The starting design is a nanobody aimed at a bacterial S-adenosylmethionine decarboxylase.

Target sequence: MVEAHGCAAASLADLARLEALFARLIEEMRLCAIAPVQWHQFPVTGGVTGLALLAESHLACHTFPEFGTLCLNLFCCRPRPVWDFETALRWGFGARRVSIRTVERPYA

Starting nanobody: DVQLVESGGGLVQPGGSLRLSCAASESIVSKHTMAWYRQGPGEQRELVAVITKKGTAVYADSVKGRFTISRDNAKNMVYLLMSNLRPEDTAVYYCNRIRRSPWGQGTQVTVSS

Residues are numbered sequentially along each chain, with no antibody numbering scheme. Every structure here, and every gain or loss in binding, is a computational estimate rather than a measurement.

The nanobody sits against a largely helical surface. Its framework residues Leu47 and Ala60 join Val50 and Val58 of CDR2 around target Trp91, and Val58 also covers target Ala16, Arg17 and Ala20. Binder Thr33 and Thr56 hydrogen-bond to target Glu27 and Glu19 respectively, while Ile98 in CDR3 rests on target Arg24 and Glu28. Target Arg17 forms a salt bridge with binder Asp61 but also lies near binder Lys64, a like charge. This design is the first running best.

## Variant 1

Q: Do V29I and T56S raise, lower or preserve predicted binding?

A: They lower it sharply, leaving no reliable pose. Binder Val29 in CDR1 has no lasting contact, while Thr56 touches target Ala16 and Glu19. Serine keeps the hydroxyl and sheds only a methyl, so the contacts hardly explain such a fall.

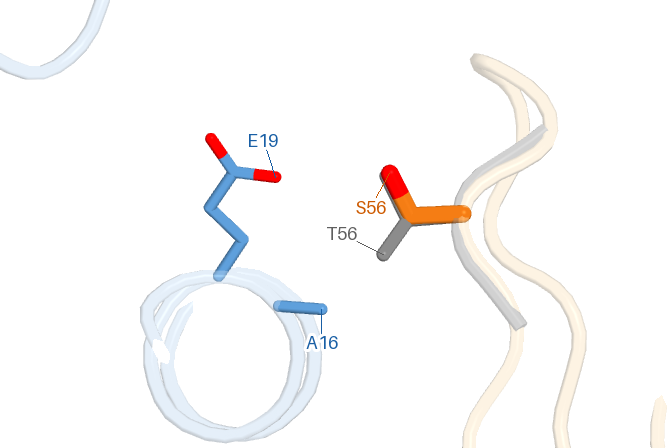
T56S near target Ala16 and Glu19, overlaid on the earlier pose, with the old side chain gray, the new one orange and target residues blue. Throughout, dashed lines are the polar contacts of just the one model drawn; a bond that most other predictions lack is treated as absent in the text.

## Variant 2

Q: Do T33I, V50D and K53R make the modelled association less stable?

A: Yes, much less, and no pose is dependable. Isoleucine lacks the hydroxyl that binder Thr33 offers target Glu27, and Asp50 puts a charge where valine meets target Trp91. Either could be costly.

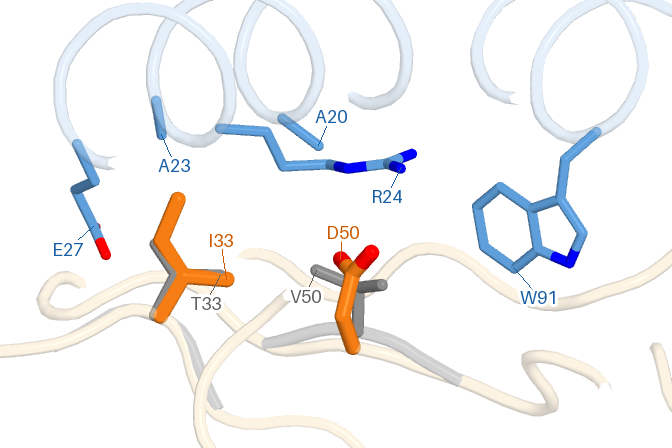
T33I and V50D overlaid on the earlier pose, near target Arg24, Glu27 and Trp91.

## Variant 3

Q: Assume T33M, K53R and T56V are introduced. Is binding predicted to drop?

A: Yes, steeply, with no settled pose. The binder gives up two hydroxyls facing target Glu27 and Glu19, which may matter more than changing Lys53, a CDR2 residue that only grazes target Glu27.

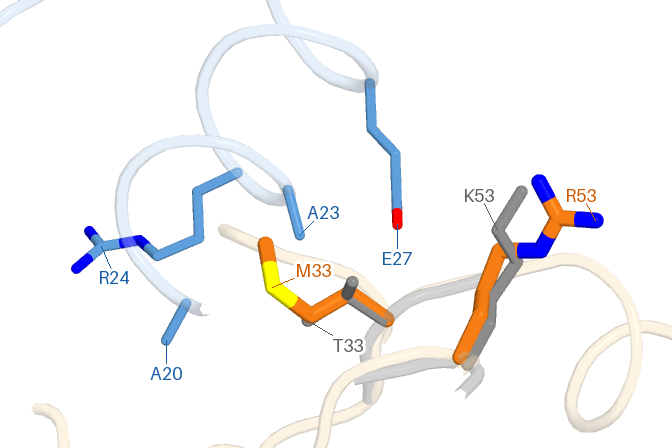
T33M and K53R overlaid on the earlier pose, near target Ala23, Arg24 and Glu27.

## Variant 4

Q: What would you expect K53N and R99Q to do to binding?

A: Probably weaken it greatly, as the model finds no convincing placement. Neither binder residue has a firm contact to lose, though removing two positive charges may reduce attraction to the target's glutamates.

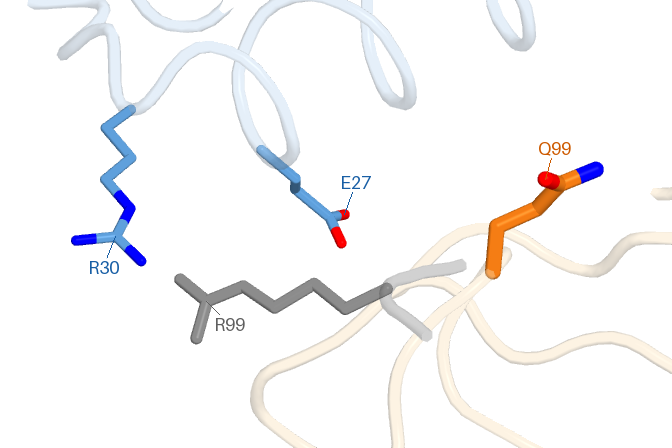
R99Q overlaid on the earlier pose, near target Glu27 and Arg30.

## Variant 5

Q: Should K54R, T56S and I98L be avoided?

A: No, they boost predicted binding, and this variant becomes the running best. Binder Lys54 in CDR2 has no stable partner, but Arg54 lies against target Glu19 and forms a salt bridge. Ser56 keeps target Ala16 while giving up the hydrogen bond to Glu19. Leu98, branching farther from the backbone than isoleucine, covers target Ala23, Arg24 and Glu27 instead of Arg24 and Glu28.

Elsewhere, binder Thr33 trades its hydrogen bonds to target Glu27 for contact with Ala23, and binder Leu47 reaches target Arg24. The new charge pair and shifted packing plausibly help, but no substitution can be credited alone.

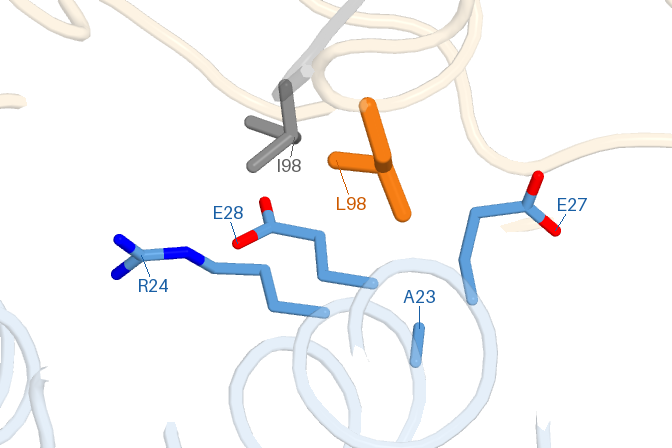
I98L beside target Ala23, Arg24, Glu27 and Glu28.

## Variant 6

Q: Up, down or flat: predicted binding after S56K and Y59F?

A: Far down, without a trustworthy pose. Lysine replaces a small binder residue beside target Ala16 and may be repelled by nearby Arg17. Binder Tyr59, which loses its hydroxyl, only brushes target Arg17 and Trp91.

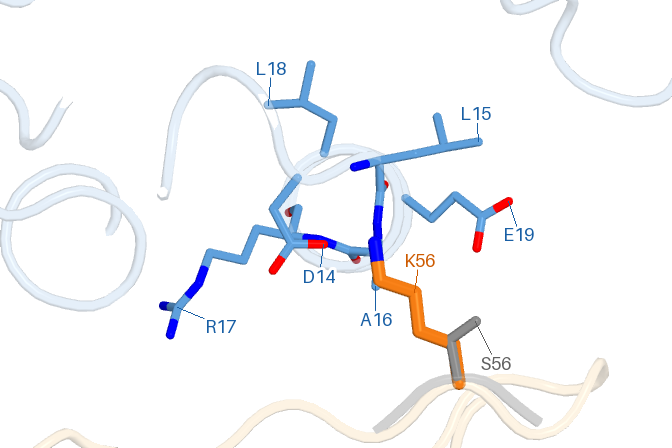
S56K overlaid on the earlier pose, near target Ala16, Arg17 and Glu19.

## Variant 7

Q: Do V50L and V58F raise, lower or preserve predicted binding?

A: They lower it greatly, and the placement becomes uncertain. Binder Val58 already fits among target Ala16, Arg17, Ala20 and Trp91, with Val50 at the edge of that patch. Enlarging both probably overfills the space.

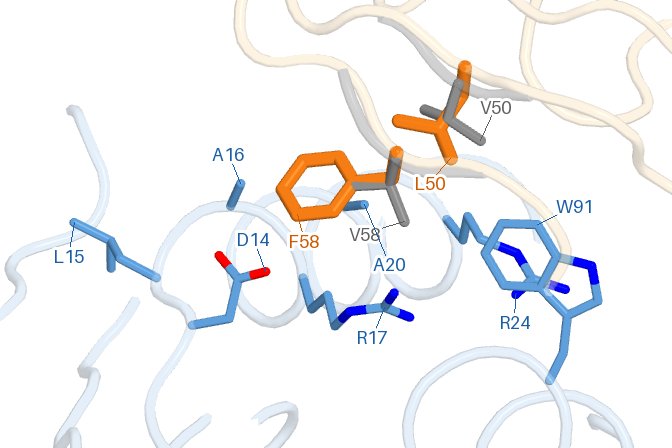
V58F and V50L overlaid on the earlier pose, near target Arg17, Ala20 and Trp91.

## Variant 8

Q: Do V29I and A57G make the modelled association less stable?

A: No, it becomes more stable, and this is now the running best. Neither binder position holds a steady contact before or after, so the effect seems indirect, perhaps through glycine's flexibility in CDR2. Binder Arg97 gains a salt bridge to target Glu27 and Val50 settles on target Ala20, while binder Thr52 and Ser56 loosen their contacts.

The design now carries both substitutions from variant 1, a reminder that their effect depends on the surrounding sequence.

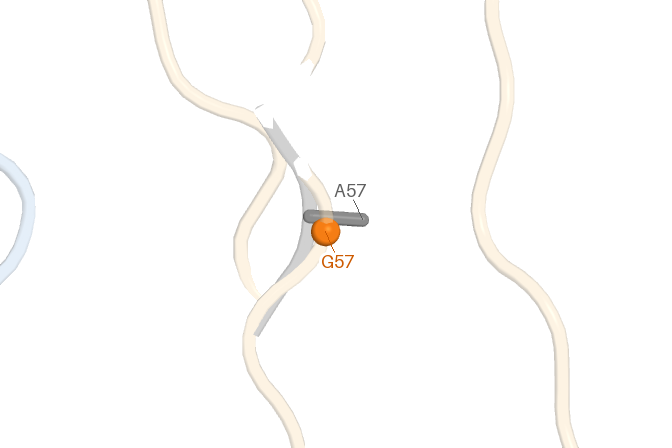
A57G, with no target residue close enough to draw.

## Variant 9

Q: Assume T52Q, R97S and R100K are introduced. Is binding predicted to drop?

A: Yes, heavily, and no clear pose emerges. Binder Arg97 and Arg100 in CDR3 both form salt bridges with target Glu27. Serine cannot keep one, and lysine may reproduce the other poorly. Gln52 also adds length at a lightly touching position.

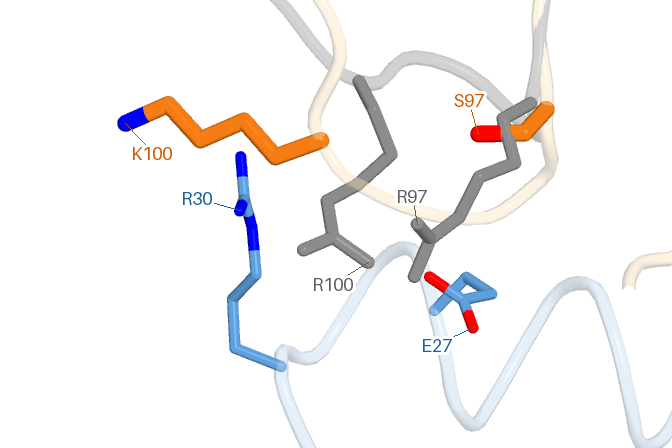
R100K and R97S overlaid on the earlier pose, near target Glu27 and Arg30.

## Variant 10

Q: What would you expect Y59F and L98A to do to binding?

A: Probably weaken it a great deal. Binder Phe59 skims target Arg17 and Trp91 just as tyrosine does, but Ala98 keeps only target Glu27, losing Ala23 and Arg24. Lost packing is a likely cause, although Y59F is never tested alone.

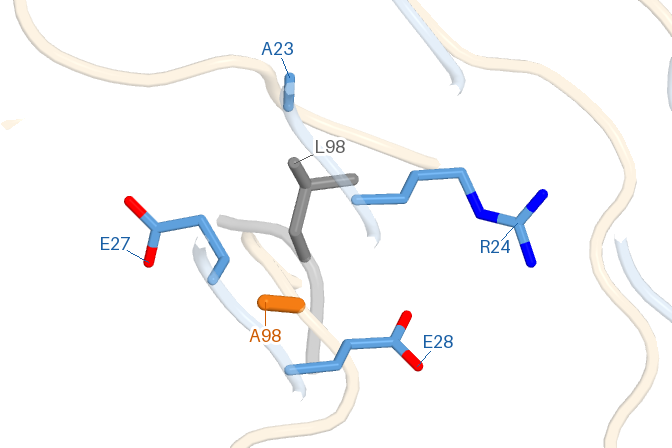
L98A beside target Ala23, Arg24, Glu27 and Glu28.

## Variant 11

Q: Should R54H and Y59D be avoided?

A: As a pair, yes: predicted binding drops. Binder Asp59 gains a salt bridge and a backbone hydrogen bond with target Arg17, but the shorter, mostly neutral His54 lets go of target Glu19. At target Glu27, binder Thr33 regains its hydrogen bonds while Arg97 loses its salt bridge. The gains apparently fail to offset two broken charge pairs.

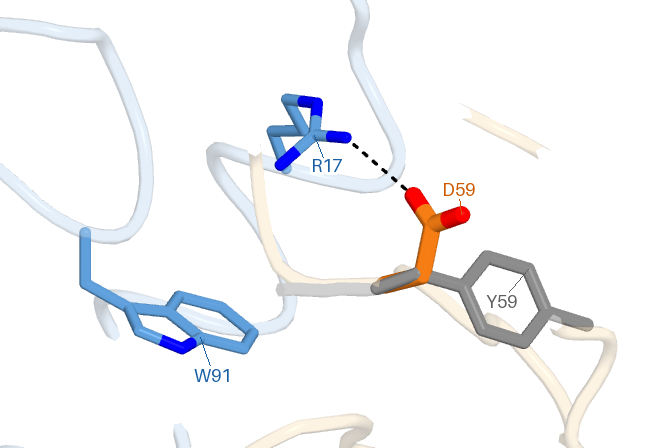
Y59D beside target Arg17 and Trp91.

## Variant 12

Q: Up, down or flat: predicted binding after S56I and Y59W?

A: Down, despite new contacts. Binder Ile56 meets target Ala16 and Glu19 more fully than serine, and Trp59 makes a backbone hydrogen bond with target Arg17. However, binder Thr33, Leu47 and Val50 lose their packing on target Ala23, Arg24 and Ala20 respectively, suggesting that the added bulk shifts the fit.

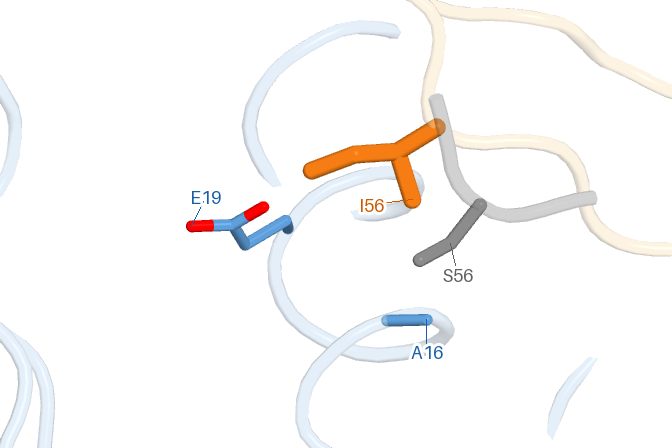
S56I beside target Ala16 and Glu19.

## Variant 13

Q: Do L98K and R99Q raise, lower or preserve predicted binding?

A: They lower it severely, with no credible pose. Lys98 brings a positive charge to where the binder's leucine lies on target Arg24, and Gln99 removes one beside target Glu28, which Arg99 touches in the running best. Both changes look electrostatically unfavorable.

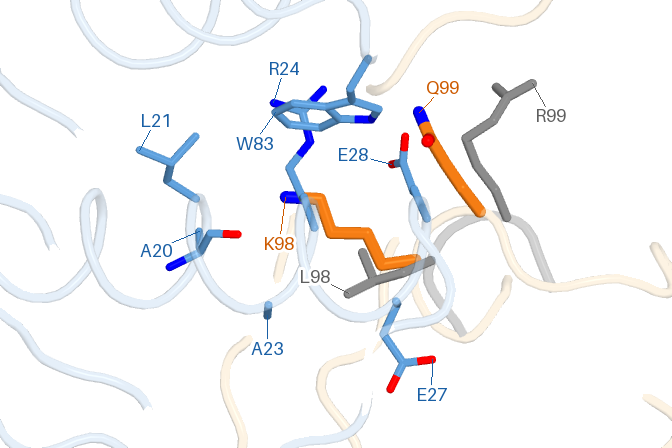
L98K and R99Q overlaid on the earlier pose, near target Arg24, Glu27 and Glu28.

## Variant 14

Q: Do T33Y and L98S make the modelled association less stable?

A: Yes, it becomes less stable. Binder Ser98 leaves leucine's patch and hydrogen-bonds to target Glu28. Tyr33 spreads over the vacated target Ala23, Arg24 and Glu27 and also bonds to Glu28, perhaps compensating in part. Binder Arg100, however, loses its salt bridge to target Glu27.

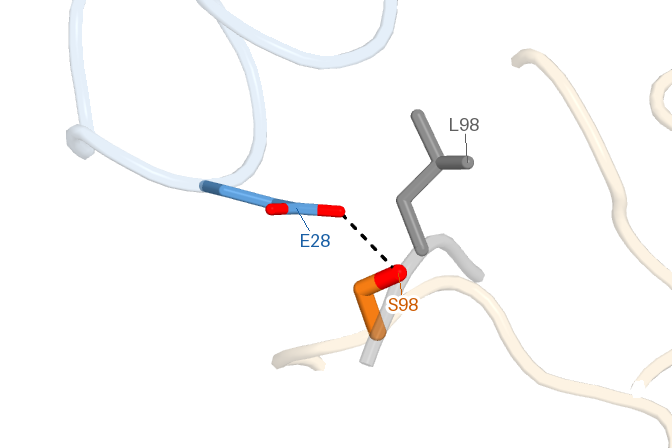
L98S beside target Glu28, with the old binder overlaid on the new pose.

## Variant 15

Q: Assume S56R, R97L and L98Y are introduced. Is binding predicted to drop?

A: Yes, a long way, and the pose is unresolved. Leu97 cannot keep the binder's salt bridge to target Glu27. Arg56 and Tyr98 may also be too large for their places near target Ala16 and Ala23.

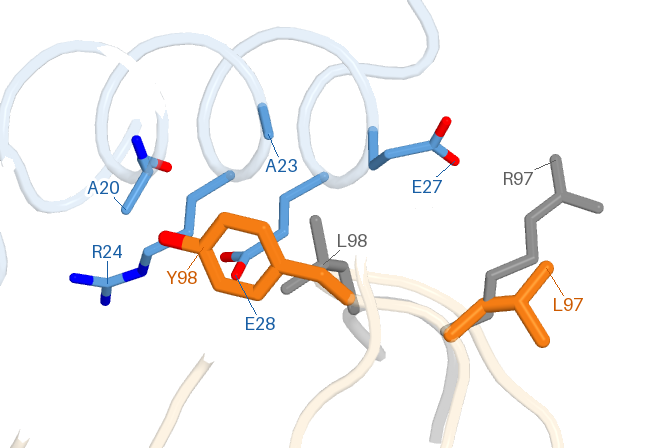
L98Y and R97L overlaid on the earlier pose, near target Ala23, Arg24 and Glu27.

## Variant 16

Q: What would you expect S56Y and V58M to do to binding?

A: Probably weaken it drastically, with no reliable docking. Methionine is hydrophobic but longer than binder Val58, so it may fit poorly between target Ala20 and Trp91. Tyr56 adds further bulk near target Ala16.

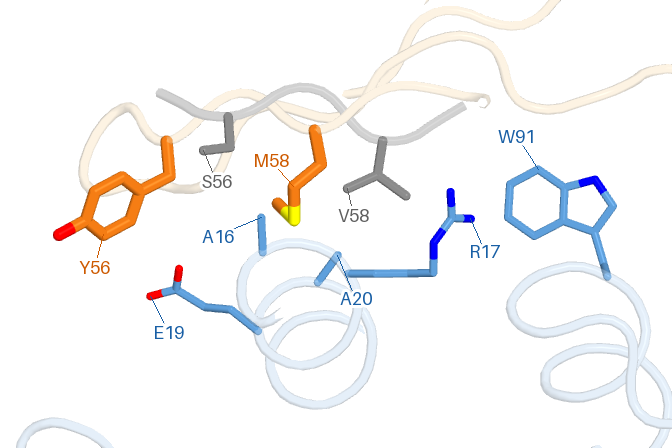
V58M and S56Y with target Ala16, Arg17, Glu19, Ala20 and Trp91.

## Variant 17

Q: Should L98H and R100Y be avoided?

A: Together, yes: predicted binding plunges and no firm pose remains. Histidine swaps the binder's leucine for a polar ring. Tyr100 would remove a like-charge encounter with target Arg30, but it also sacrifices a salt bridge to target Glu27.

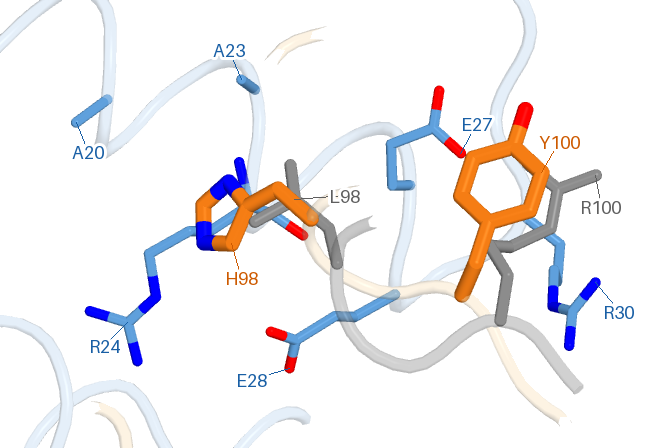
L98H and R100Y overlaid on the earlier pose, near target Arg24, Glu27 and Arg30.

## Variant 18

Q: Up, down or flat: predicted binding after T52K and V58I?

A: Sharply down, with the placement in doubt. Binder Thr52 lightly touches target Ala16, Glu19 and Ala20, where lysine might find a charge partner but little room. Ile58 adds a carbon to an already well-packed site. Either may cause crowding.

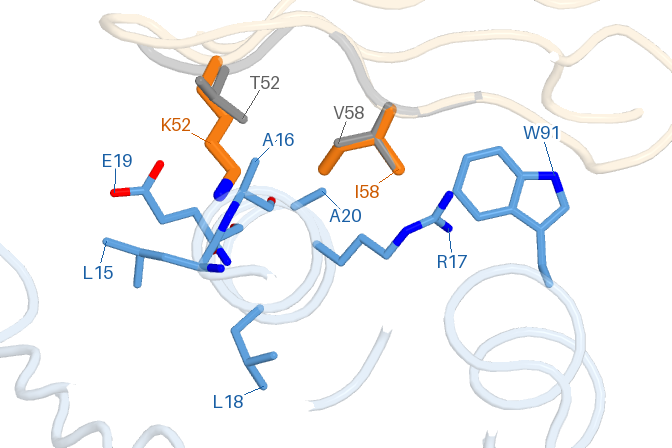
V58I and T52K overlaid on the earlier pose, near target Ala16, Glu19, Ala20 and Trp91.

## Variant 19

Q: Do T52N and R99H raise, lower or preserve predicted binding?

A: They lower it greatly, leaving no dependable pose. His99 lacks the reach and steady charge of the binder's arginine beside target Glu28. Thr52's faint contacts say little about what asparagine contributes.

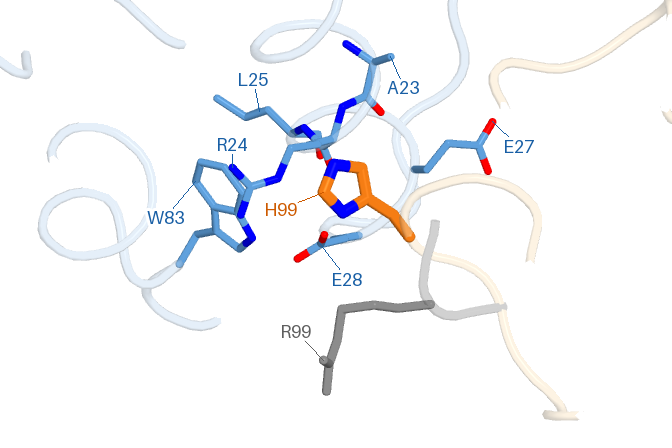
R99H overlaid on the earlier pose, near target Arg24, Glu27 and Glu28.

## What the target favors

The overall best is variant 8, carrying V29I, K54R, T56S, A57G and I98L. It is predicted to bind far better than the start, with moderate confidence in its interface.

Final nanobody: DVQLVESGGGLVQPGGSLRLSCAASESIISKHTMAWYRQGPGEQRELVAVITKRGSGVYADSVKGRFTISRDNAKNMVYLLMSNLRPEDTAVYYCNRLRRSPWGQGTQVTVSS

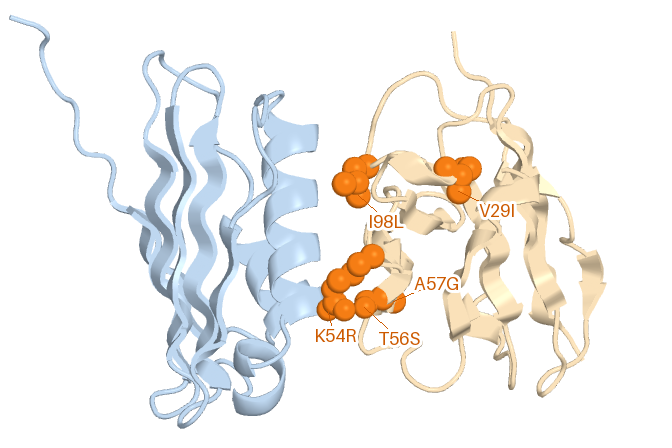
The final complex, target pale blue and binder pale orange, with side chains that differ from the start as orange spheres.

The predictions favor compact hydrophobic packing flanked by arginines. Binder Leu47, Val58 and Ala60 surround target Trp91, the valines at 50 and 58 cover target Ala20, and Thr33 and Leu98 cover target Ala23, with the leucine extending over Arg24 and Glu27. Binder Arg54 pairs with target Glu19, Arg97 and Arg100 pair with target Glu27, and Arg99 rests on target Glu28. Small residues at binder positions 52, 56 and 57 appear to suit this fit.

The predictions disfavor enlarging binder positions 50, 52, 56 or 58, replacing those arginines, or putting a tiny, polar or aromatic residue at 98. Because substitutions always come in groups here, these preferences are inferences. Added hydrogen bonds alone are a poor guide, since several variants gain them while disturbing packing or salt bridges and are predicted to bind less well.